# Nanobody design against an HPr family phosphocarrier protein

Target, an HPr family phosphocarrier protein from Eubacteriales: MIEIQVKINSTEEALRIVKEADKLDNDVDFMNGRVMVDAKSVIGVLSSDFSKPCKIVLLAERSDPGVETFIQTIQDNILKMEDTKR

Starting nanobody (both chains are numbered sequentially): DVQLVESGGGLVQAGGSLRVSCAASGRTPSDYIMGWFRQAPGKEREFVAAIHWLDGSTYYADSVKGRFTISRDSAKNTVYLQMNSLKPEDTAVYYCAAINLGRGGGGEHLDISLYWGQGTQVTVSS

The two are predicted to dock like this:
Amino acid sequence: MIEIQVKINSTEEALRIVKEADKLDNDVDFMNGRVMVDAKSVIGVLSSDFSKPCKIVLLAERSDPGVETFIQTIQDNILKMEDTKR
Amino acid sequence: DVQLVESGGGLVQAGGSLRVSCAASGRTPSDYIMGWFRQAPGKEREFVAAIHWLDGSTYYADSVKGRFTISRDSAKNTVYLQMNSLKPEDTAVYYCAAINLGRGGGGEHLDISLYWGQGTQVTVSS
């Protein structure tokens, strides 16, 4: 499980995260304050308050297909990342 | 590929009402979201309301729930935002957005395109 604290500065950045999350086979959740939504849901992410802390919860291993590319694509939005093995 | 034209902005007293509209023209896909964002001076653009075109589902920011209503006229490709019980903190430029929800290529991944209108000023005086 990989938890990624992110800062989202625009709607365009949010939609890029959704688009890239959609490419993964893994479950990807988006936390905004106390609310958790599907990170692959355009409207779920879009309707969030980006002034609050945002976290991506990626149910994957770093070696899973596409995961490294996902992280690289969003790297400019990353504040902190934790990789918790199960 | 999509052009968005907002209208209906203006000056209104606190407690008043105003309706803004946004007409879409050009190529419109079968699955998209239309909505409204706003930007006050010195602040980031924030979500206000959206409607999912295909099924008519509506979504609102907490700050506007119960006061604002988003609706559509499918024949005119137009979305409306009815703003009631307006407050000075609602003062902003209101931007229409269209978000195409396509599945491109053989991979069937989201092919998201975002379009913005020019914005319409809403000013709420105390």
């Amino acid at each position: 499980m990989i938890e990624i604290q992110v800062k989202i500065n625009s709607t365009e950045e949010a939609l890029r995260i959704v688009k890239e999350a959609d490419k993964l086979d893994n479950d990807v959740d988006f936390m905004n304050g106390r609310v958790m939504v599907d990170a692959k849901s355009v409207i779920g992410v879009l309707s969030s308050d980006f002034s609050k802390p945002c976290k991506i919860v990626l149910l994957a291993e770093r070696s899973d297909p596409g995961v490294e590319t996902f992280i690289q694509t969003i790297q400019d939005n990353i504040l902190k990342m934790e990789d918790t093995k199960r | 590929d999509v052009q968005l034209v907002e209208s209906g902005g203006g000056l209104v007293q606190a407690g008043g009402s105003l309706r803004v509209s946004c007409a879409a023209s050009g190529r419109t896909p079968s699955d998209y979201i239309m909505g409204w964002f706003r930007q006050a001076p010195g602040k980031e653009r924030e979500f206000v309301a959206a409607i999912h075109w295909l099924d008519g589902s509506t979504y609102y920011a907490d700050s506007v729930k119960g006061r604002f209503t988003i609706s559509r006229d499918s024949a005119k490709n137009t979305v409306y935002l009815q703003m009631n019980s307006l407050k000075p903190e609602d003062t902003a430029v209101y931007y229409c957005a269209a978000i195409n929800l396509g599945r491109g290529g053989g991979g069937e991944h989201l092919d998201i395109s975002l379009y913005w209108g020019q914005g319409t000023q809403v000013t709420v005086s105390s």

All structures and outcomes here are a model's predictions, and none comes from an experiment.

## CDR3 and neighboring loops

What does Leu110Lys do in the nanobody's CDR3?

Prediction: Affinity is expected to fall. Leu110 rests against target Asp22 and hydrogen-bonds to it through the backbone, whereas lysine only grazes it. Binder Arg103 also loses its salt bridge to Asp22, so the added charge apparently disturbs this patch.

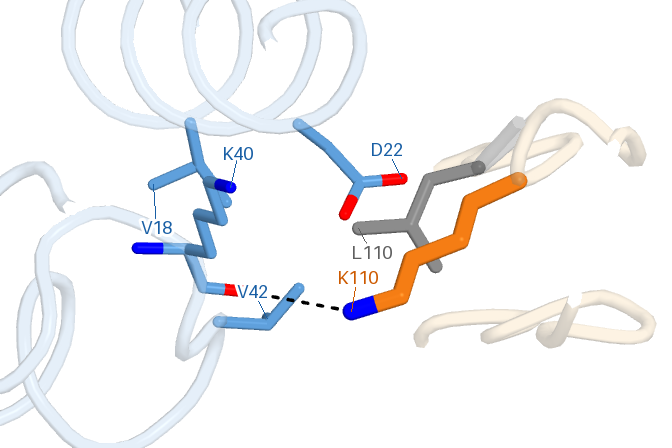
Leu110Lys near target Asp22, with the old side chain gray, the new one orange and target residues blue. Here and below, any dashes link polar atoms that lie close in one sampled model; the discussion ignores those that don't recur across predictions.

How does Leu101Val, also in CDR3, fare?

Prediction: Predicted binding is improved, and this mutant becomes the working design. Both side chains touch target Val42; valine's stiffer, β-branched shape may fit better.

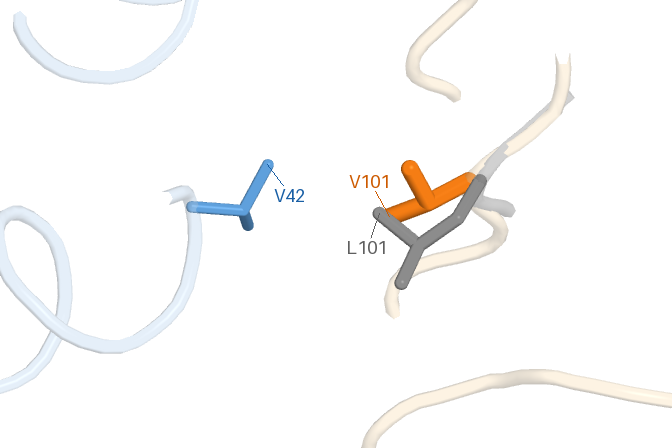
Leu101Val beside target Val42.

What follows from Pro29Ser/Leu54Arg/Ile99Val/Val101Ile, spanning all three CDRs?

Prediction: Modelled affinity rises, and all four swaps are kept. Binder positions 29 and 54 make no lasting target contact before or after. Val99 only brushes target Val42 and Leu46, where isoleucine packed against Leu46, and Ile101 stays on Val42. These contacts do not explain the gain.

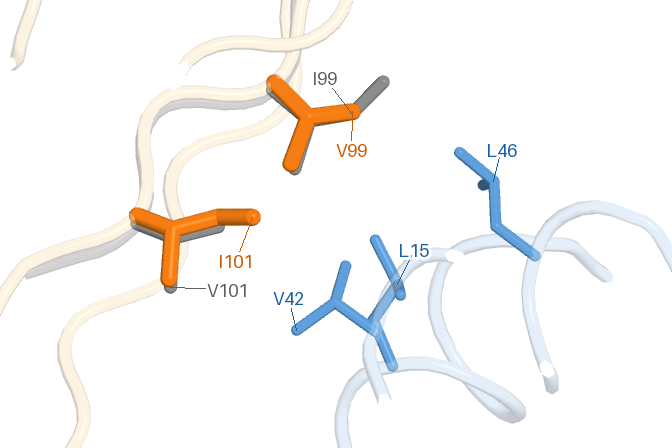
Ile99Val and Val101Ile with target Leu15, Val42 and Leu46.

What about Ile33Leu/Gly105Pro/His109Tyr/Ser113Lys, in CDR1 and CDR3?

Prediction: This mutant underperforms in silico. Tyr109 gains contacts with target Asp22 and Val42 and a hydrogen bond to the Lys40 backbone. Lys113 skims target Leu15, while Pro105 stays clear. However, binder Leu33 trades Leu46 for Val42, and binder Phe37, Leu110 and Ile112 lose Leu46, Asp22 and Val18, respectively. The losses may outweigh the gains.

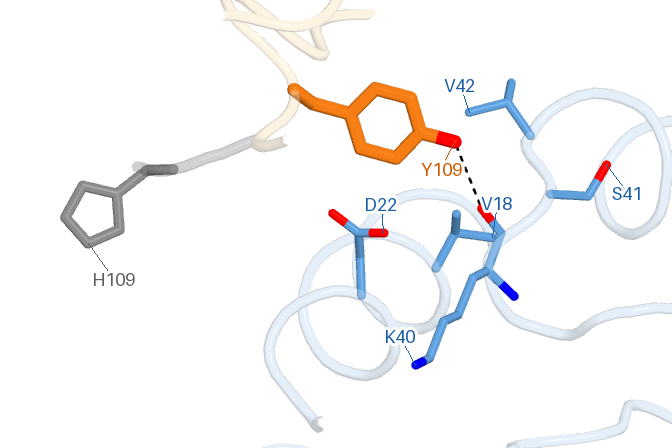
His109Tyr near target Asp22, Lys40 and Val42, with the old binder laid onto the new pose.

## The hydrophobic face

How does the model rate Ile33Trp/Val99Ile/Ile101Met/Ile112Tyr?

Prediction: Computed affinity drops sharply. Trp33 keeps target Ile43 but loses Leu46. Ile99 packs more closely, Met101 and Tyr112 retain their predecessors' partners, and binder Asp111 gains a salt bridge to target Lys19. Four larger or longer side chains may crowd the interface, though none is individually to blame.

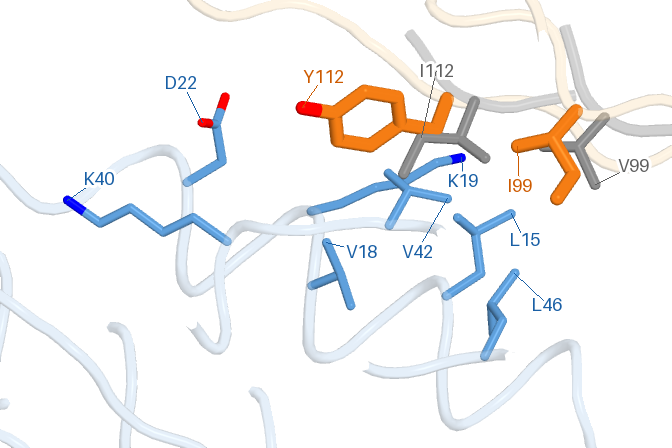
Ile112Tyr and Val99Ile with target Leu15, Val18, Lys19, Val42 and Leu46.

Where does Ile33Leu/Tyr59Thr/Ile101Val/Arg103Lys leave the design?

Prediction: It is far less likely to bind, by the model. Leu33 again shifts from target Leu46 to Val42, and Lys103 only grazes Asp22, where arginine formed a salt bridge. Thr59 in CDR2 still meets Ile43, and Val101 still meets Val42. No single cause is isolated.

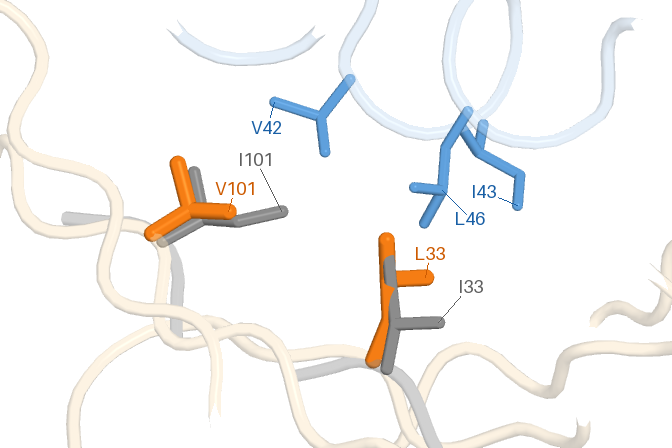
Ile33Leu and Ile101Val with target Val42, Ile43 and Leu46.

What happens with Ala50Glu/Ile101Val/Ile112Met/Leu114Tyr, in CDR2 and CDR3?

Prediction: Predicted binding is greatly reduced, and the model cannot place the binder reliably. In the working design, Ala50 lies near target Ile43, Ile112 covers Leu15, Val18, Lys19 and Val42, and Leu114 covers Thr11, Glu12 and Leu15. Charge or extra bulk could disrupt this largely nonpolar face.

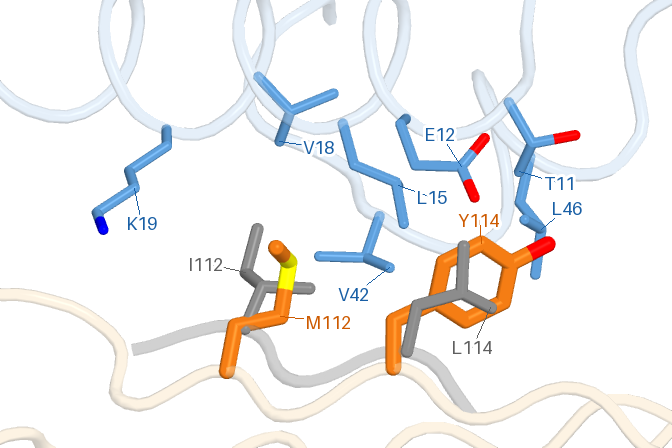
Ile112Met and Leu114Tyr laid onto the earlier design's pose, near target Thr11, Glu12, Leu15 and Val18.

## Around the CDR2 and CDR3 contacts

What is the effect of Glu108Gly in CDR3?

Prediction: Predicted binding is essentially unchanged, and the swap is not adopted. Neither residue holds a steady target contact, which may explain the tolerance, although binder Val99 settles onto target Leu46.

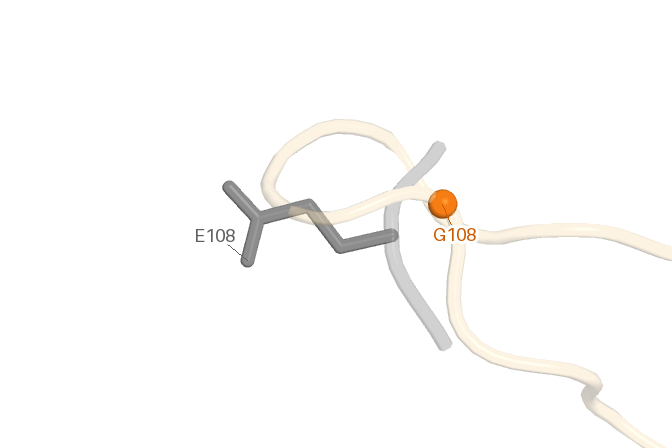
Glu108Gly, with no target residue close enough to draw.

How does Ile33Leu/Tyr59Met/Val99Met compare?

Prediction: It underperforms badly in silico and yields no dependable pose. The original residues lie against or near target Val42, Ile43 and Leu46. All three replacements are hydrophobic, suggesting that shape matters too.

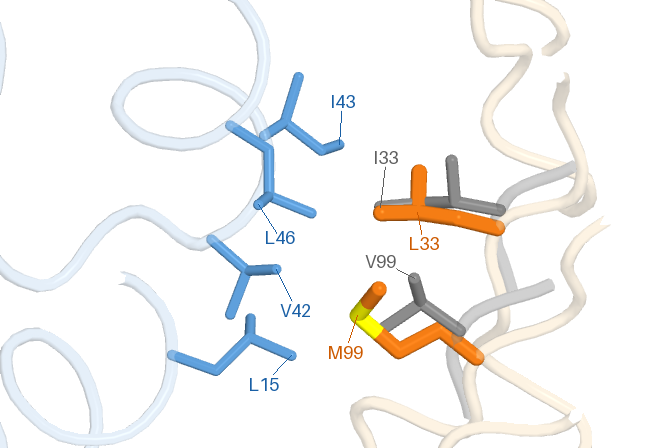
Ile33Leu and Val99Met with target Val42, Ile43 and Leu46.

What does Tyr59Ile do by itself?

Prediction: The swap is expected to reduce affinity. Isoleucine keeps tyrosine's contact with target Ile43 and adds Ser47, yet the extra contact brings no net benefit. A flat ring may suit this spot better.

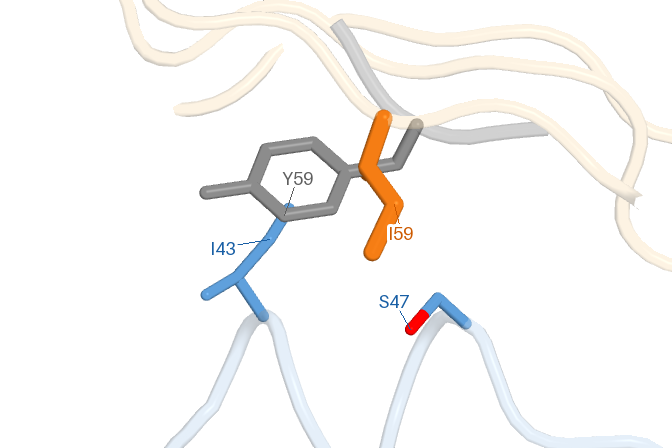
Tyr59Ile beside target Ile43 and Ser47.

And Met34Gln/Tyr59His/Glu108Gly, with a swap in each CDR?

Prediction: Predicted affinity rises, making this the working design. His59 keeps a ring against target Ile43, while binder positions 34 and 108 remain without steady contacts. Glu108Gly alone was neutral, so the gain may come from the other swaps or the combination.

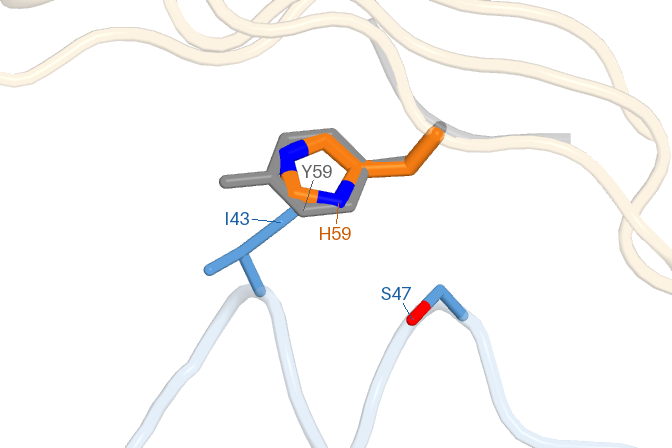
Tyr59His beside target Ile43 and Ser47.

## CDR3 and the target's helices

What comes of Ile101Glu/Arg103Phe/Ile112Glu/Leu114Phe?

Prediction: Modelled binding falls steeply, with no trustworthy pose. Glutamates replace two isoleucines that covered target Val42 and its surroundings, and burying charge there is probably costly. Phe103 cannot form a salt bridge to Asp22, and Phe114 adds bulk where leucine met Leu15.

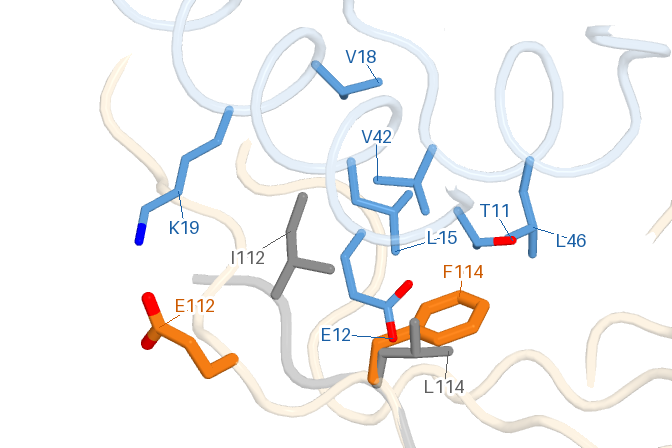
Ile112Glu and Leu114Phe laid onto the earlier design's pose, near target Leu15, Val18, Lys19 and Val42.

How is Leu110Arg judged?

Prediction: A large loss of affinity is expected. Arginine stays against target Asp22 and hydrogen-bonds to the Lys40 backbone. Elsewhere, binder Ile33 loses target Leu46, Phe37 loses Thr11, and Asp62 loses its salt bridge to Lys52. As with lysine, a long cationic side chain here seems to unsettle other contacts.

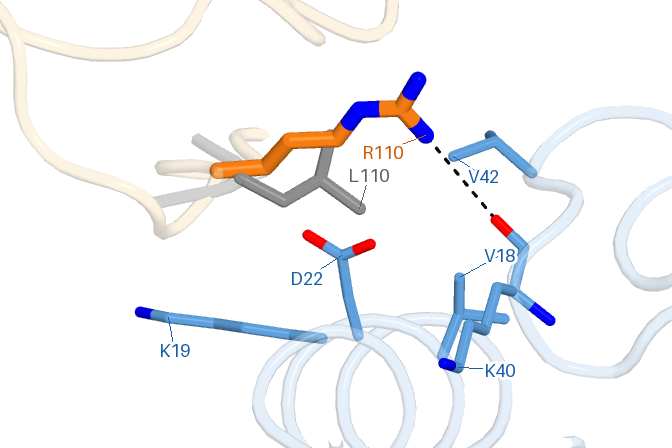
Leu110Arg near target Asp22, Lys40 and Val42.

What does the model make of Ile33Leu/His59Tyr/Ile101Leu?

Prediction: Computed binding is much weaker. Tyr59 and Leu101, both starting residues, keep target Ile43 and Val42, respectively. Leu33 leaves Leu46 and only brushes Val42 and Ile43, and the bridge from binder Asp62 to target Lys52 disappears. Looser packing at 33 may contribute, alongside the two reversions.

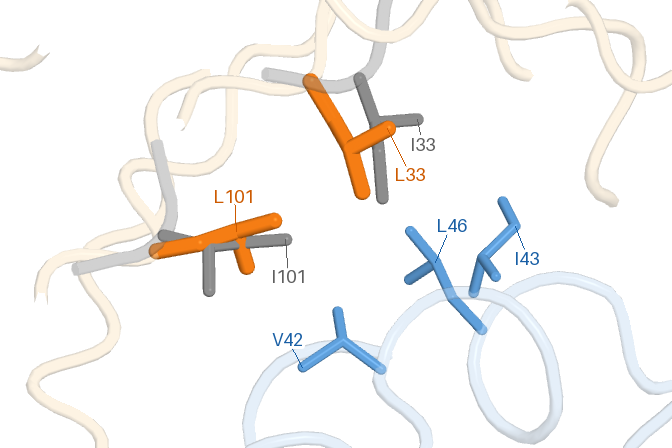
Ile33Leu and Ile101Leu with target Val42, Ile43 and Leu46.

How does His52Asn/Val99Ala/Arg103Leu perform?

Prediction: It falls far behind the working design in silico. In CDR2, Asn52 lacks histidine's light touch on target Ile43. Ala99 no longer reaches Leu46, which binder Ile33 also loses, and Leu103 gives up the Asp22 salt bridge. Uncovering Leu46 is a plausible cost.

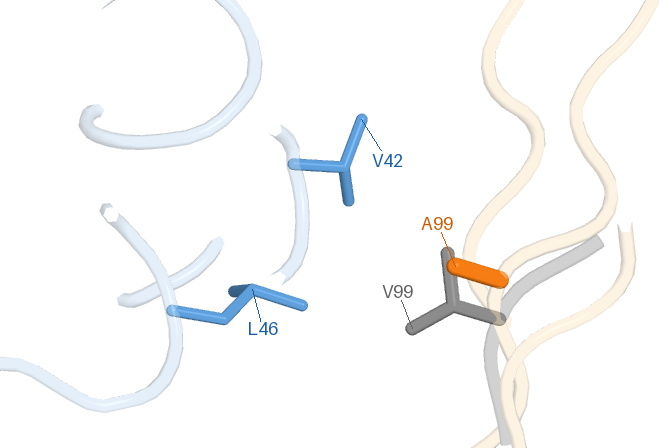
Val99Ala near target Val42 and Leu46.

What results from Ile33Met/Arg103His/Leu114Ser?

Prediction: Predicted affinity falls a long way, and the binder docks differently. Met33 keeps target Ile43 and Leu46 and adds Ser47, but His103 loses Asp22. Ser114 abandons Thr11, Glu12 and Leu15 and just grazes target Ser41. Losing leucine's nonpolar bulk may let the binder shift.

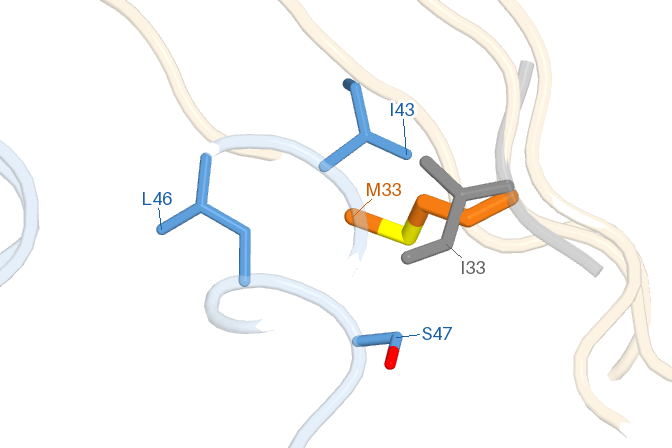
Ile33Met with target Ile43, Leu46 and Ser47, the old binder laid onto the new pose.

What does Arg103Lys do alone?

Prediction: Modelled binding is about the same, and arginine stays. The salt bridge to target Asp22 vanishes, while binder Leu110 regains its backbone hydrogen bond to Asp22 and His109 meets target Lys23. The bridge thus appears dispensable, and its loss is unlikely to explain the earlier declines by itself.

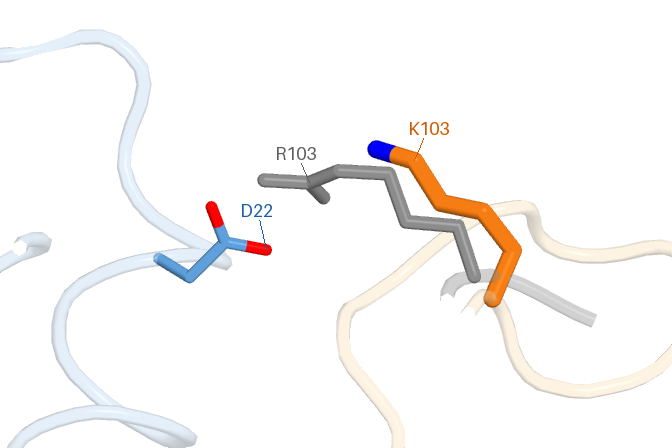
Arg103Lys beside target Asp22.

## What the target wants from a binder

The best design carries Pro29Ser/Met34Gln/Leu54Arg/Tyr59His/Ile99Val/Leu101Ile/Glu108Gly. It has a confidently modelled interface and is predicted to bind far better than the start.

Final sequence: DVQLVESGGGLVQAGGSLRVSCAASGRTSSDYIQGWFRQAPGKEREFVAAIHWRDGSTHYADSVKGRFTISRDSAKNTVYLQMNSLKPEDTAVYYCAAVNIGRGGGGGHLDISLYWGQGTQVTVSS

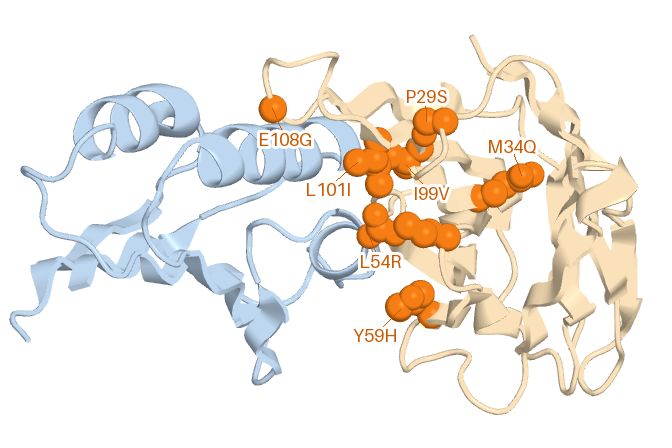
The final complex, with the target pale blue, the binder pale orange and side chains that differ from the start as orange spheres.

The predictions favor modestly sized aliphatic side chains over the target's hydrophobic face. Binder Ile33 and Val99 cover target Leu46, and Ile101 meets Val42, where β-branching seems helpful. Ile112 and Leu114 cover the helix running from target Thr11 to Lys19. Binder position 59 favors a ring against Ile43, and position 110 prefers leucine to a positive charge beside Asp22. Position 103 accepts arginine or lysine.

Binder framework residues, never varied here, complete the interface: Phe37 meets target Thr11 and Leu46, Phe47 meets Ser47, Asp62 pairs with Lys52, and Trp116 rests on Thr11 and hydrogen-bonds to Glu12.

The predictions argue against lysine or arginine at 110 and isoleucine at 59. Charge or bulk on the hydrophobic face, and any replacement of Ile33, Ile112 or Leu114, also look unfavorable, although that evidence comes only from combined swaps.